# Designing a nanobody against a MoaD family protein

The target, a MoaD family protein from Actinomycetes: MAIEVRIPTILRTYTDGQKAVEGTGATIGELFADLESRHNGIQERLVDGGELRRFVNVYLNDEDVRFLDGISTKVSDGDSVTILPAVAGGMR

The starting nanobody (VHH): QVQLQESGGGLVQPGGSLRLSCAASGLIGRILIMSWYRQAPGKERELVATTNSIRGTIQYADSVKGRFTISRDNAKNTVSLQMNSLKPEDTAVYYCNLILFSGTKLYSYWGQGTQVTVSS

Backbone model:
Amino acid sequence: MAIEVRIPTILRTYTDGQKAVEGTGATIGELFADLESRHNGIQERLVDGGELRRFVNVYLNDEDVRFLDGISTKVSDGDSVTILPAVAGGMR
Amino acid sequence: QVQLQESGGGLVQPGGSLRLSCAASGLIGRILIMSWYRQAPGKERELVATTNSIRGTIQYADSVKGRFTISRDNAKNTVSLQMNSLKPEDTAVYYCNLILFSGTKLYSYWGQGTQVTVSS
């Protein structure tokens, strides 16, 4: 079971500079927990209060997971997950 | 909502052994990852050992492989760390960490830590 996770430049310090890593899990949340076990520190940059951080956008394939089930959105082997910073969120 | 209680720390001579235990209470949902971290004075916190139920794997920091053993009791929501052949370099506050789903939310909980001191 492998899901490709694309990492924005600002988070690559947690992935040894890799711009994409593999993860596993049945949901976005499980995927992030799996990433944390191998890339210590990354989950707290993505999640706050049990939910995705306001200034972090997460796309499952081409769809923003906030329009799905957020951190509980189901994922499947072969899916692609892209993490991007919210451009305007850093100023507000 | 979730409380973690570490126990088993203390003062021990080099070469000795300690067993740390972390009991979780008040859990709602599914525990995904259980880990032990440690932080020595003036140093960054580091991962020591982790159990990953998503992959079904266990990982150790290189500095503790062969000396430390993590074990998990899912029925009691307890994780333990057997620490053998202790060295002064293992002196640190040891923290238990849980990552779990509660309802639709992903949480990470930390214990307050237990001191391990290895000194002659």
């Amino acid at each position: 079971m492998a899901i490709e996770v694309r990492i924005p430049t600002i988070l690559r310090t947690y992935t040894d500079g890799q711009k994409a890593v593999e993860g596993t899990g049945a949901t976005i949340g499980e995927l992030f927990a799996d990433l944390e076990s191998r890339h210590n520190g990354i989950q707290e940059r993505l999640v706050d209060g049990g939910e995705l951080r306001r200034f972090v956008n997460v796309y499952l394939n081409d769809e923003d997971v906030r329009f799905l089930d957020g951190i509980s959105t189901k994922v499947s082997d072969g899916d692609s997950v892209t993490i991007l910073p919210a451009v305007a969120g850093g100023m507000r | 909502q979730v409380q973690l209680q570490e126990s088993g720390g203390g003062l021990v001579q080099p070469g000795g052994s300690l067993r740390l235990s972390c009991a979780a209470s008040g859990l709602i949902g599914r525990i995904l990852i259980m880990s032990w971290y440690r932080q020595a004075p003036g140093k960054e916190r580091e991962l020591v050992a982790t159990t990953n139920s998503i992959r079904g794997t266990i990982q150790y920091a290189d500095s503790v492989k062969g000396r430390f053993t993590i074990s998990r009791d899912n029925a009691k929501n307890t994780v333990s760390l057997q620490m053998n052949s202790l060295k002064p370099e293992d002196t640190a506050v040891y923290y238990c960490n849980l990552i779990l789903f509660s309802g639709t939310k992903l949480y990470s909980y930390w214990g307050q830590g237990t001191q391990v001191t290895v000194s002659s």

The site centres on a target helix, where small G29, A33 and S37 lie among acidic E30, D34 and E36. All three of the binder's CDR loops meet this helix, and CDR3 also reaches a target loop carrying G50 and E51. Numbering is sequential along each chain and follows no antibody scheme.

All structures and outcomes here are computed predictions, and none is confirmed by experiment. Each step mutates the reference, the best design so far, and is compared with it.

## The CDR3 loop

Problem 1. Binder F101 lies in CDR3. What does F101I do?

Solution. F101I is predicted to be very harmful. The phenylalanine rests against target G29 and E30, and with isoleucine the binder has no reliable placement. In this design, the ring may supply surface that the smaller side chain cannot.

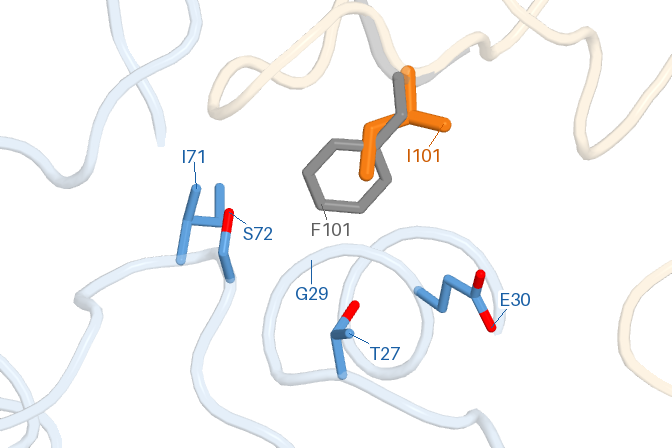
F101I near target G29 and E30, with the old side chain gray, the new one orange and target residues blue. In every panel, a dashed line is a polar contact in that particular model; the text counts only contacts that most of the models share.

Problem 2. How does L106K, further along CDR3, fare?

Solution. L106K is predicted to be severely harmful. Binder L106 touches target G29, Q43 and I71, and its backbone hydrogen-bonds to that of target G50. No dependable pose emerges with lysine, perhaps because a charge is costly in a packed spot.

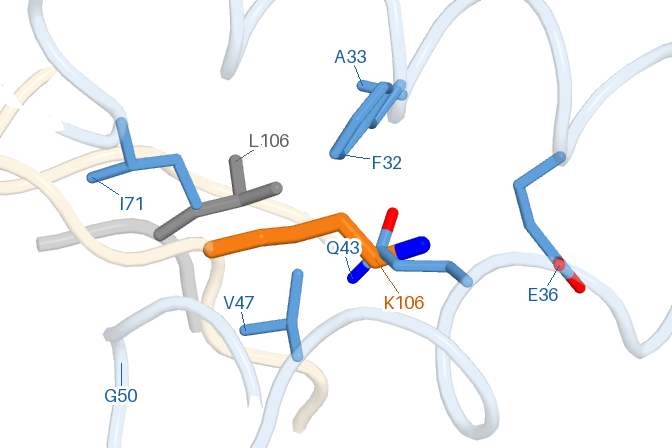
L106K overlaid on the reference pose, near target Q43, G50 and I71.

Problem 3. What follows from F101L?

Solution. A strongly harmful effect is predicted for F101L. The ring that meets target G29 and E30 is gone, and the binder's position becomes uncertain. Leucine fares like isoleucine, so hydrophobic character alone seems insufficient in the starting design.

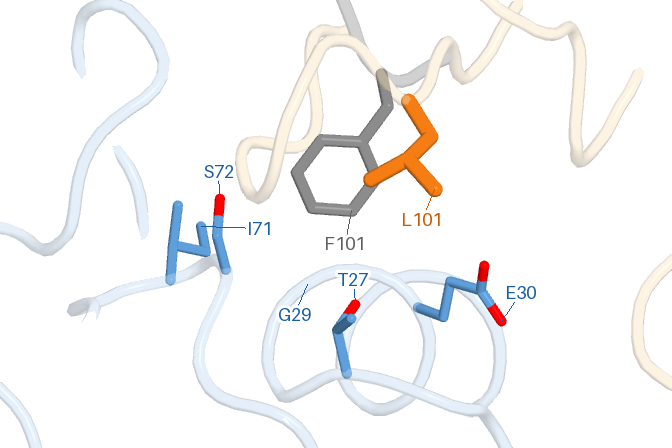
F101L overlaid on the reference pose, near target G29 and E30.

Problem 4. K105L removes a charge from CDR3. What is the effect?

Solution. K105L is predicted to be very harmful. Binder K105 lies against target G50 and E51 and forms a salt bridge with the latter. Leucine cannot make that charge pair, which may be why the variant finds no convincing placement.

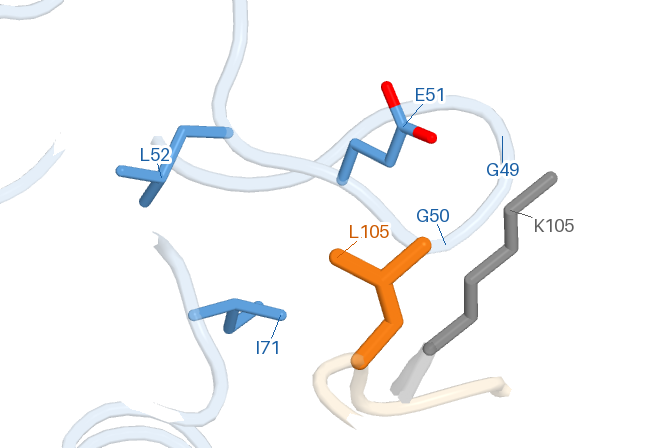
K105L overlaid on the reference pose, near target G50 and E51.

## Around the target helix

Problem 5. How does I33T+R55H+I99V, one mutation in each CDR, compare?

Solution. I33T+R55H+I99V is predicted to be highly harmful. Binder I33 covers target A33 and S37, binder R55 pairs with target D34, and binder I99 meets target A33, E36 and Q43. Smaller side chains and a weaker charge could explain the variant's uncertain pose, but no single mutation can be blamed.

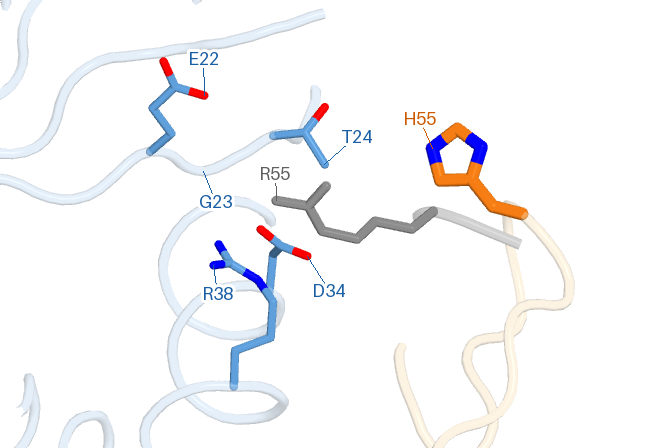
R55H overlaid on the reference pose, near target T24, D34 and R38.

Problem 6. What happens with I33Y+I54M+Q59L in CDR1 and CDR2?

Solution. I33Y+I54M+Q59L is predicted to be harmful, and the binder docks differently. In the reference, binder I33 and I54 sit on the helix, while binder Q59 grazes target S37 and R38.

In the variant, binder Y33 meets target Y59, E63, D64 and F67 and hydrogen-bonds to the D64 backbone. Binder M54 only brushes target D62, and binder L59 rests on target R66 and F67. Tyrosine may be too bulky for the original site, although this step does not isolate it.

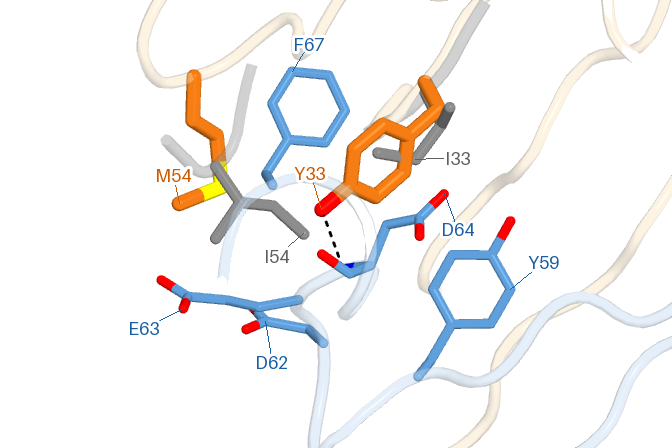
I33Y+I54M near target Y59, D62, E63, D64 and F67, with the earlier binder overlaid on the variant's pose.

Problem 7. L32R puts a positive charge in CDR1. How does it fare?

Solution. L32R is predicted to be very harmful. Binder L32 leans on target E30 and A33. Arginine could in principle pair with the glutamate, yet no reliable complex emerges, suggesting that compact nonpolar packing matters more here.

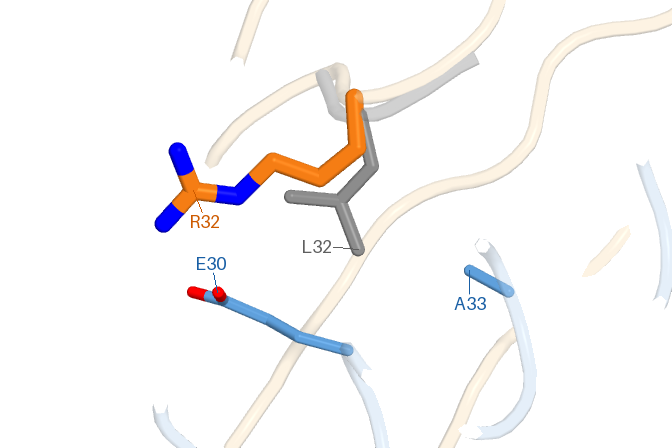
L32R overlaid on the reference pose, near target E30 and A33.

Problem 8. What does the small, polar side chain of F101S do?

Solution. The prediction for F101S is strongly harmful. Serine offers little to replace the ring's contact with target G29 and E30, a plausible reason why the pose is unresolved.

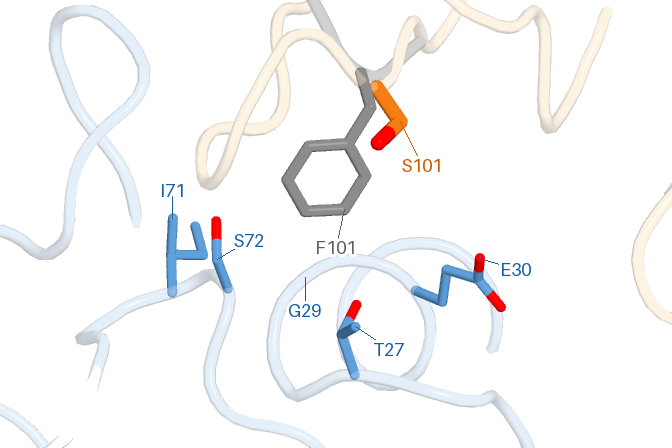
F101S overlaid on the reference pose, near target G29 and E30.

Problem 9. R30K exchanges one basic residue for another in CDR1. What results?

Solution. R30K is predicted to be helpful and enters the reference. Binder R30 forms a salt bridge with target E30, whereas the lysine only grazes it in this model. Binder F101 also loses contact with target E30, and a backbone hydrogen bond to target S72 passes from binder T104 to G103. These contacts do not explain the gain.

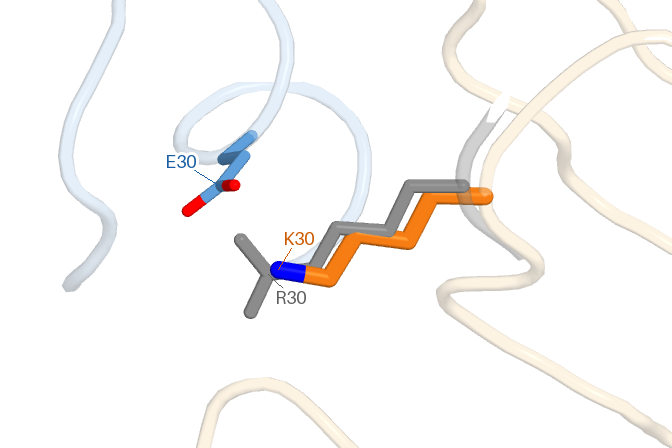
R30K beside target E30.

## CDR3 and its partner loops

Problem 10. What does K105R do in CDR3?

Solution. K105R is predicted to be harmless, making about no difference, and the reference keeps K105. Arginine retains the contacts with target G50 and E51, including the salt bridge. Taken with K105L, this suggests that the positive charge is what counts.

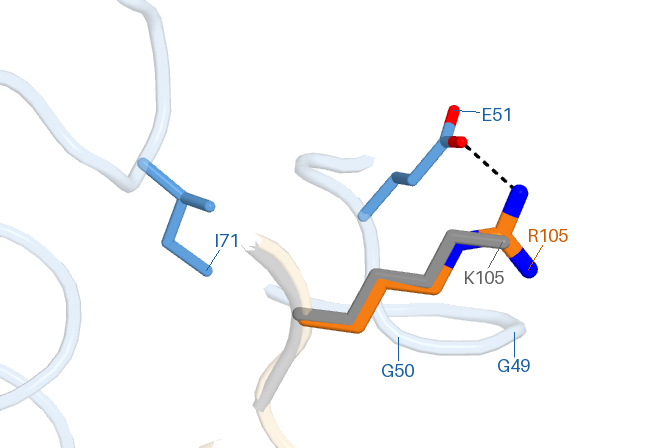
K105R near target G50 and E51.

Problem 11. How does N52E+L106F+Y107W, spanning CDR2 and CDR3, fare?

Solution. N52E+L106F+Y107W is predicted to be severely harmful, leaving no trustworthy pose. Binder N52 hydrogen-bonds to target D34 and S37, while binder L106 and Y107 both meet target G50. Glutamate may repel target D34 and the larger rings may crowd the loop, but these effects cannot be separated.

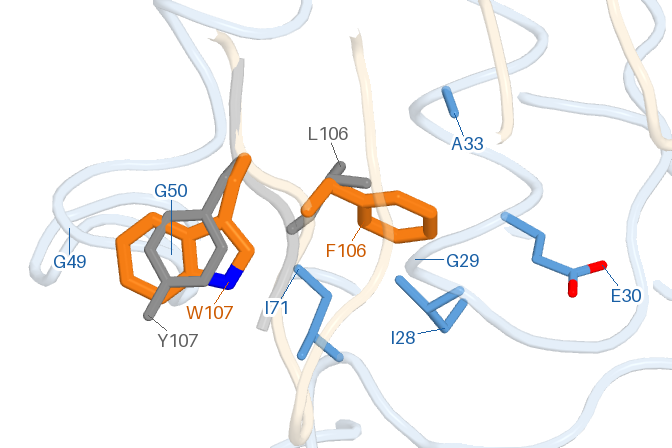
L106F+Y107W overlaid on the reference pose, near target G29, G50 and I71.

Problem 12. What follows from I33V+G56N+F101I, spread over the three CDRs?

Solution. I33V+G56N+F101I is predicted to be helpful, and all three mutations join R30K in the reference. Binder V33 keeps the contacts with target A33 and S37, and binder I101 touches target G29 as the phenylalanine does. Binder position 56 has no consistent target contact before or after. The hydrogen bond from binder G103 to target S72 disappears, as does the contact of binder L106 with target I71.

The contacts leave the gain unexplained. Since F101I alone is very harmful in step 1, its effect appears to depend on R30K, the accompanying mutations or both.

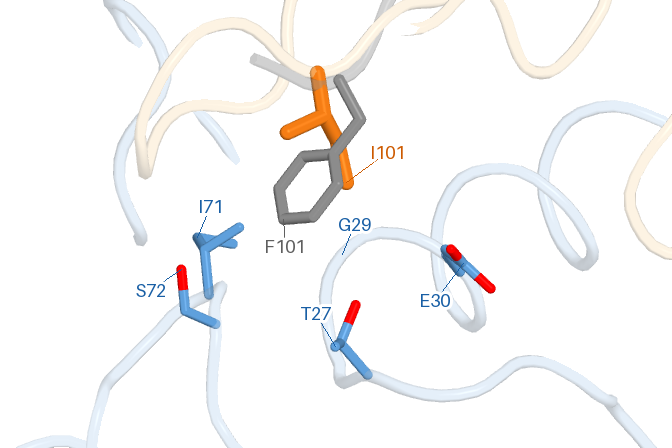
F101I near target T27, G29 and E30.

## CDR2 and the helix face

Problem 13. N52K adds a positive charge to CDR2. What is the effect?

Solution. N52K is predicted to be very harmful. It removes the asparagine that hydrogen-bonds to target D34 and S37, and the binder is no longer placed reliably. Although lysine complements the aspartate's charge, it may be too long, or be repelled by nearby target R38.

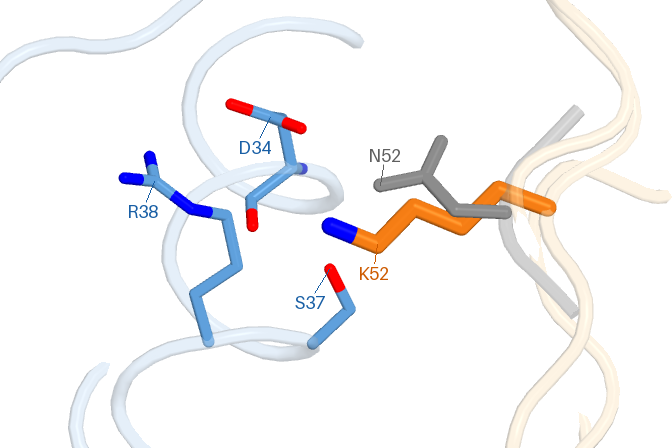
N52K overlaid on the reference pose, near target D34, S37 and R38.

Problem 14. How does N52L+I99G+L106E compare?

Solution. A highly harmful result is predicted for N52L+I99G+L106E, with no clear docking position. Leucine cannot make binder N52's side-chain hydrogen bonds, glycine removes binder I99's packing against target A33 and E36, and glutamate puts a charge where binder L106 meets target G29 and Q43. Any of these could contribute.

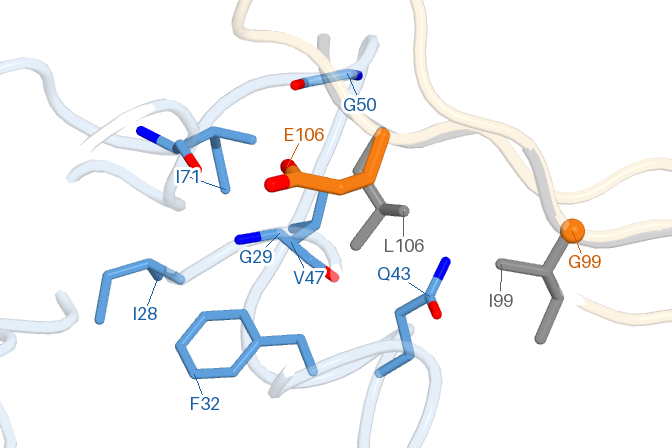
I99G+L106E overlaid on the reference pose, near target G29, Q43 and G50.

Problem 15. What happens with K30S+R55I+Y107N?

Solution. K30S+R55I+Y107N is predicted to be strongly harmful. In the current reference, binder K30 and R55 form salt bridges with target E30 and D34 respectively, and binder Y107 covers target G50. Losing both charges near an acidic helix may account for the uncertain pose, though losing the ring could matter too.

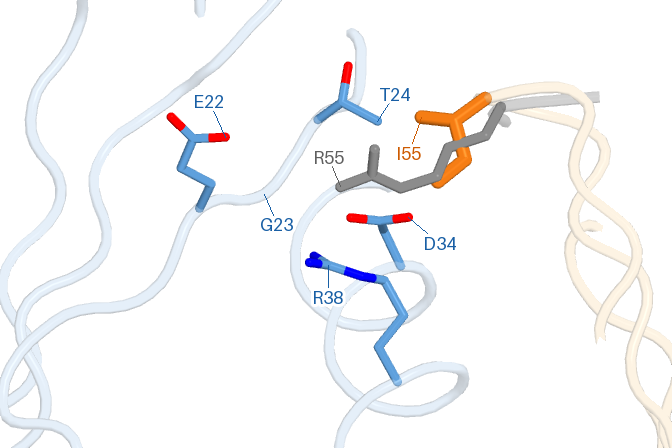
R55I overlaid on the reference pose, near target E22, D34 and R38.

Problem 16. T50N exchanges one polar residue for another in CDR2. What results?

Solution. T50N is predicted to be helpful and is carried forward. Binder T50 scarcely reaches target S37, whereas N50 hydrogen-bonds to that residue's backbone. The amide's longer reach probably accounts for the gain.

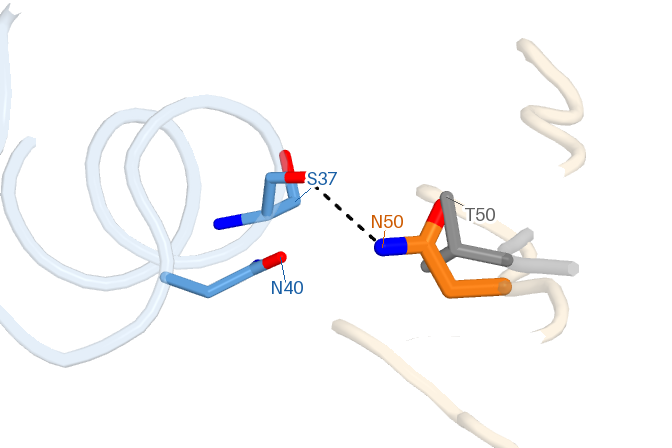
T50N near target S37 and N40.

Problem 17. How does L32A+I99Y+Y107R, in CDR1 and CDR3, fare?

Solution. L32A+I99Y+Y107R is predicted to be very harmful and yields no dependable complex. Alanine trims binder L32 where it meets target E30 and A33. Tyrosine may overfill binder I99's place against target A33, E36 and Q43, and arginine replaces the ring lying on target G50. Each mutation's share is unknown.

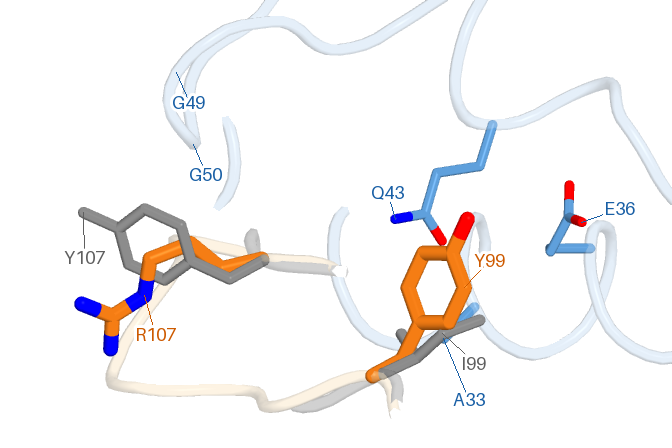
I99Y+Y107R overlaid on the reference pose, near target A33, E36, Q43 and G50.

## The whole interface

The best design, R30K+I33V+T50N+G56N+F101I, is predicted to be far better than the start: QVQLQESGGGLVQPGGSLRLSCAASGLIGKILVMSWYRQAPGKERELVANTNSIRNTIQYADSVKGRFTISRDNAKNTVSLQMNSLKPEDTAVYYCNLILISGTKLYSYWGQGTQVTVSS

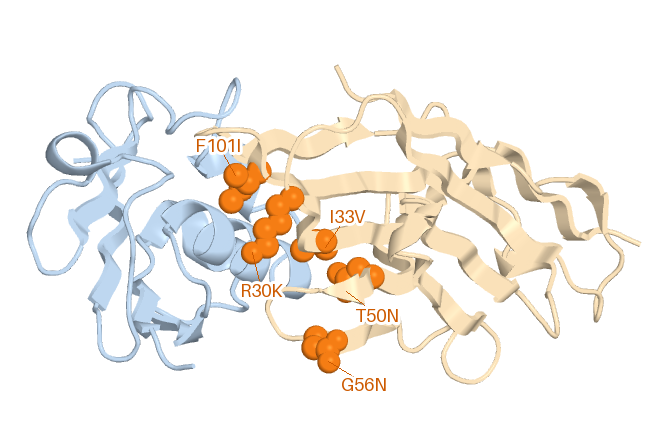
The final complex, with the target pale blue, the binder pale orange and side chains that differ from the start as orange spheres.

The predictions favor a binder that covers the target helix with medium-sized nonpolar side chains: L32, V33, I54, I99, I101 and L106. Position 101 depends on context, as isoleucine is accepted only alongside other mutations. Binder Y107 and the backbone of L106 hold the target loop at G50.

They also favor positive charges facing the target's acids, with binder K30 at target E30, binder R55 at target E22 and D34, and lysine or arginine at binder position 105 beside target E51. Neutral amides suit binder positions 50 and 52, where both hydrogen-bond to target S37 and N52 also reaches target D34.

On the binder, the predictions argue against a positive charge at 32, 52 or 106, removing the charge at 105, or shrinking F101 in an otherwise unchanged starting design. Replacing R55, I99 or Y107 also looks risky, though that evidence comes only from combined mutations.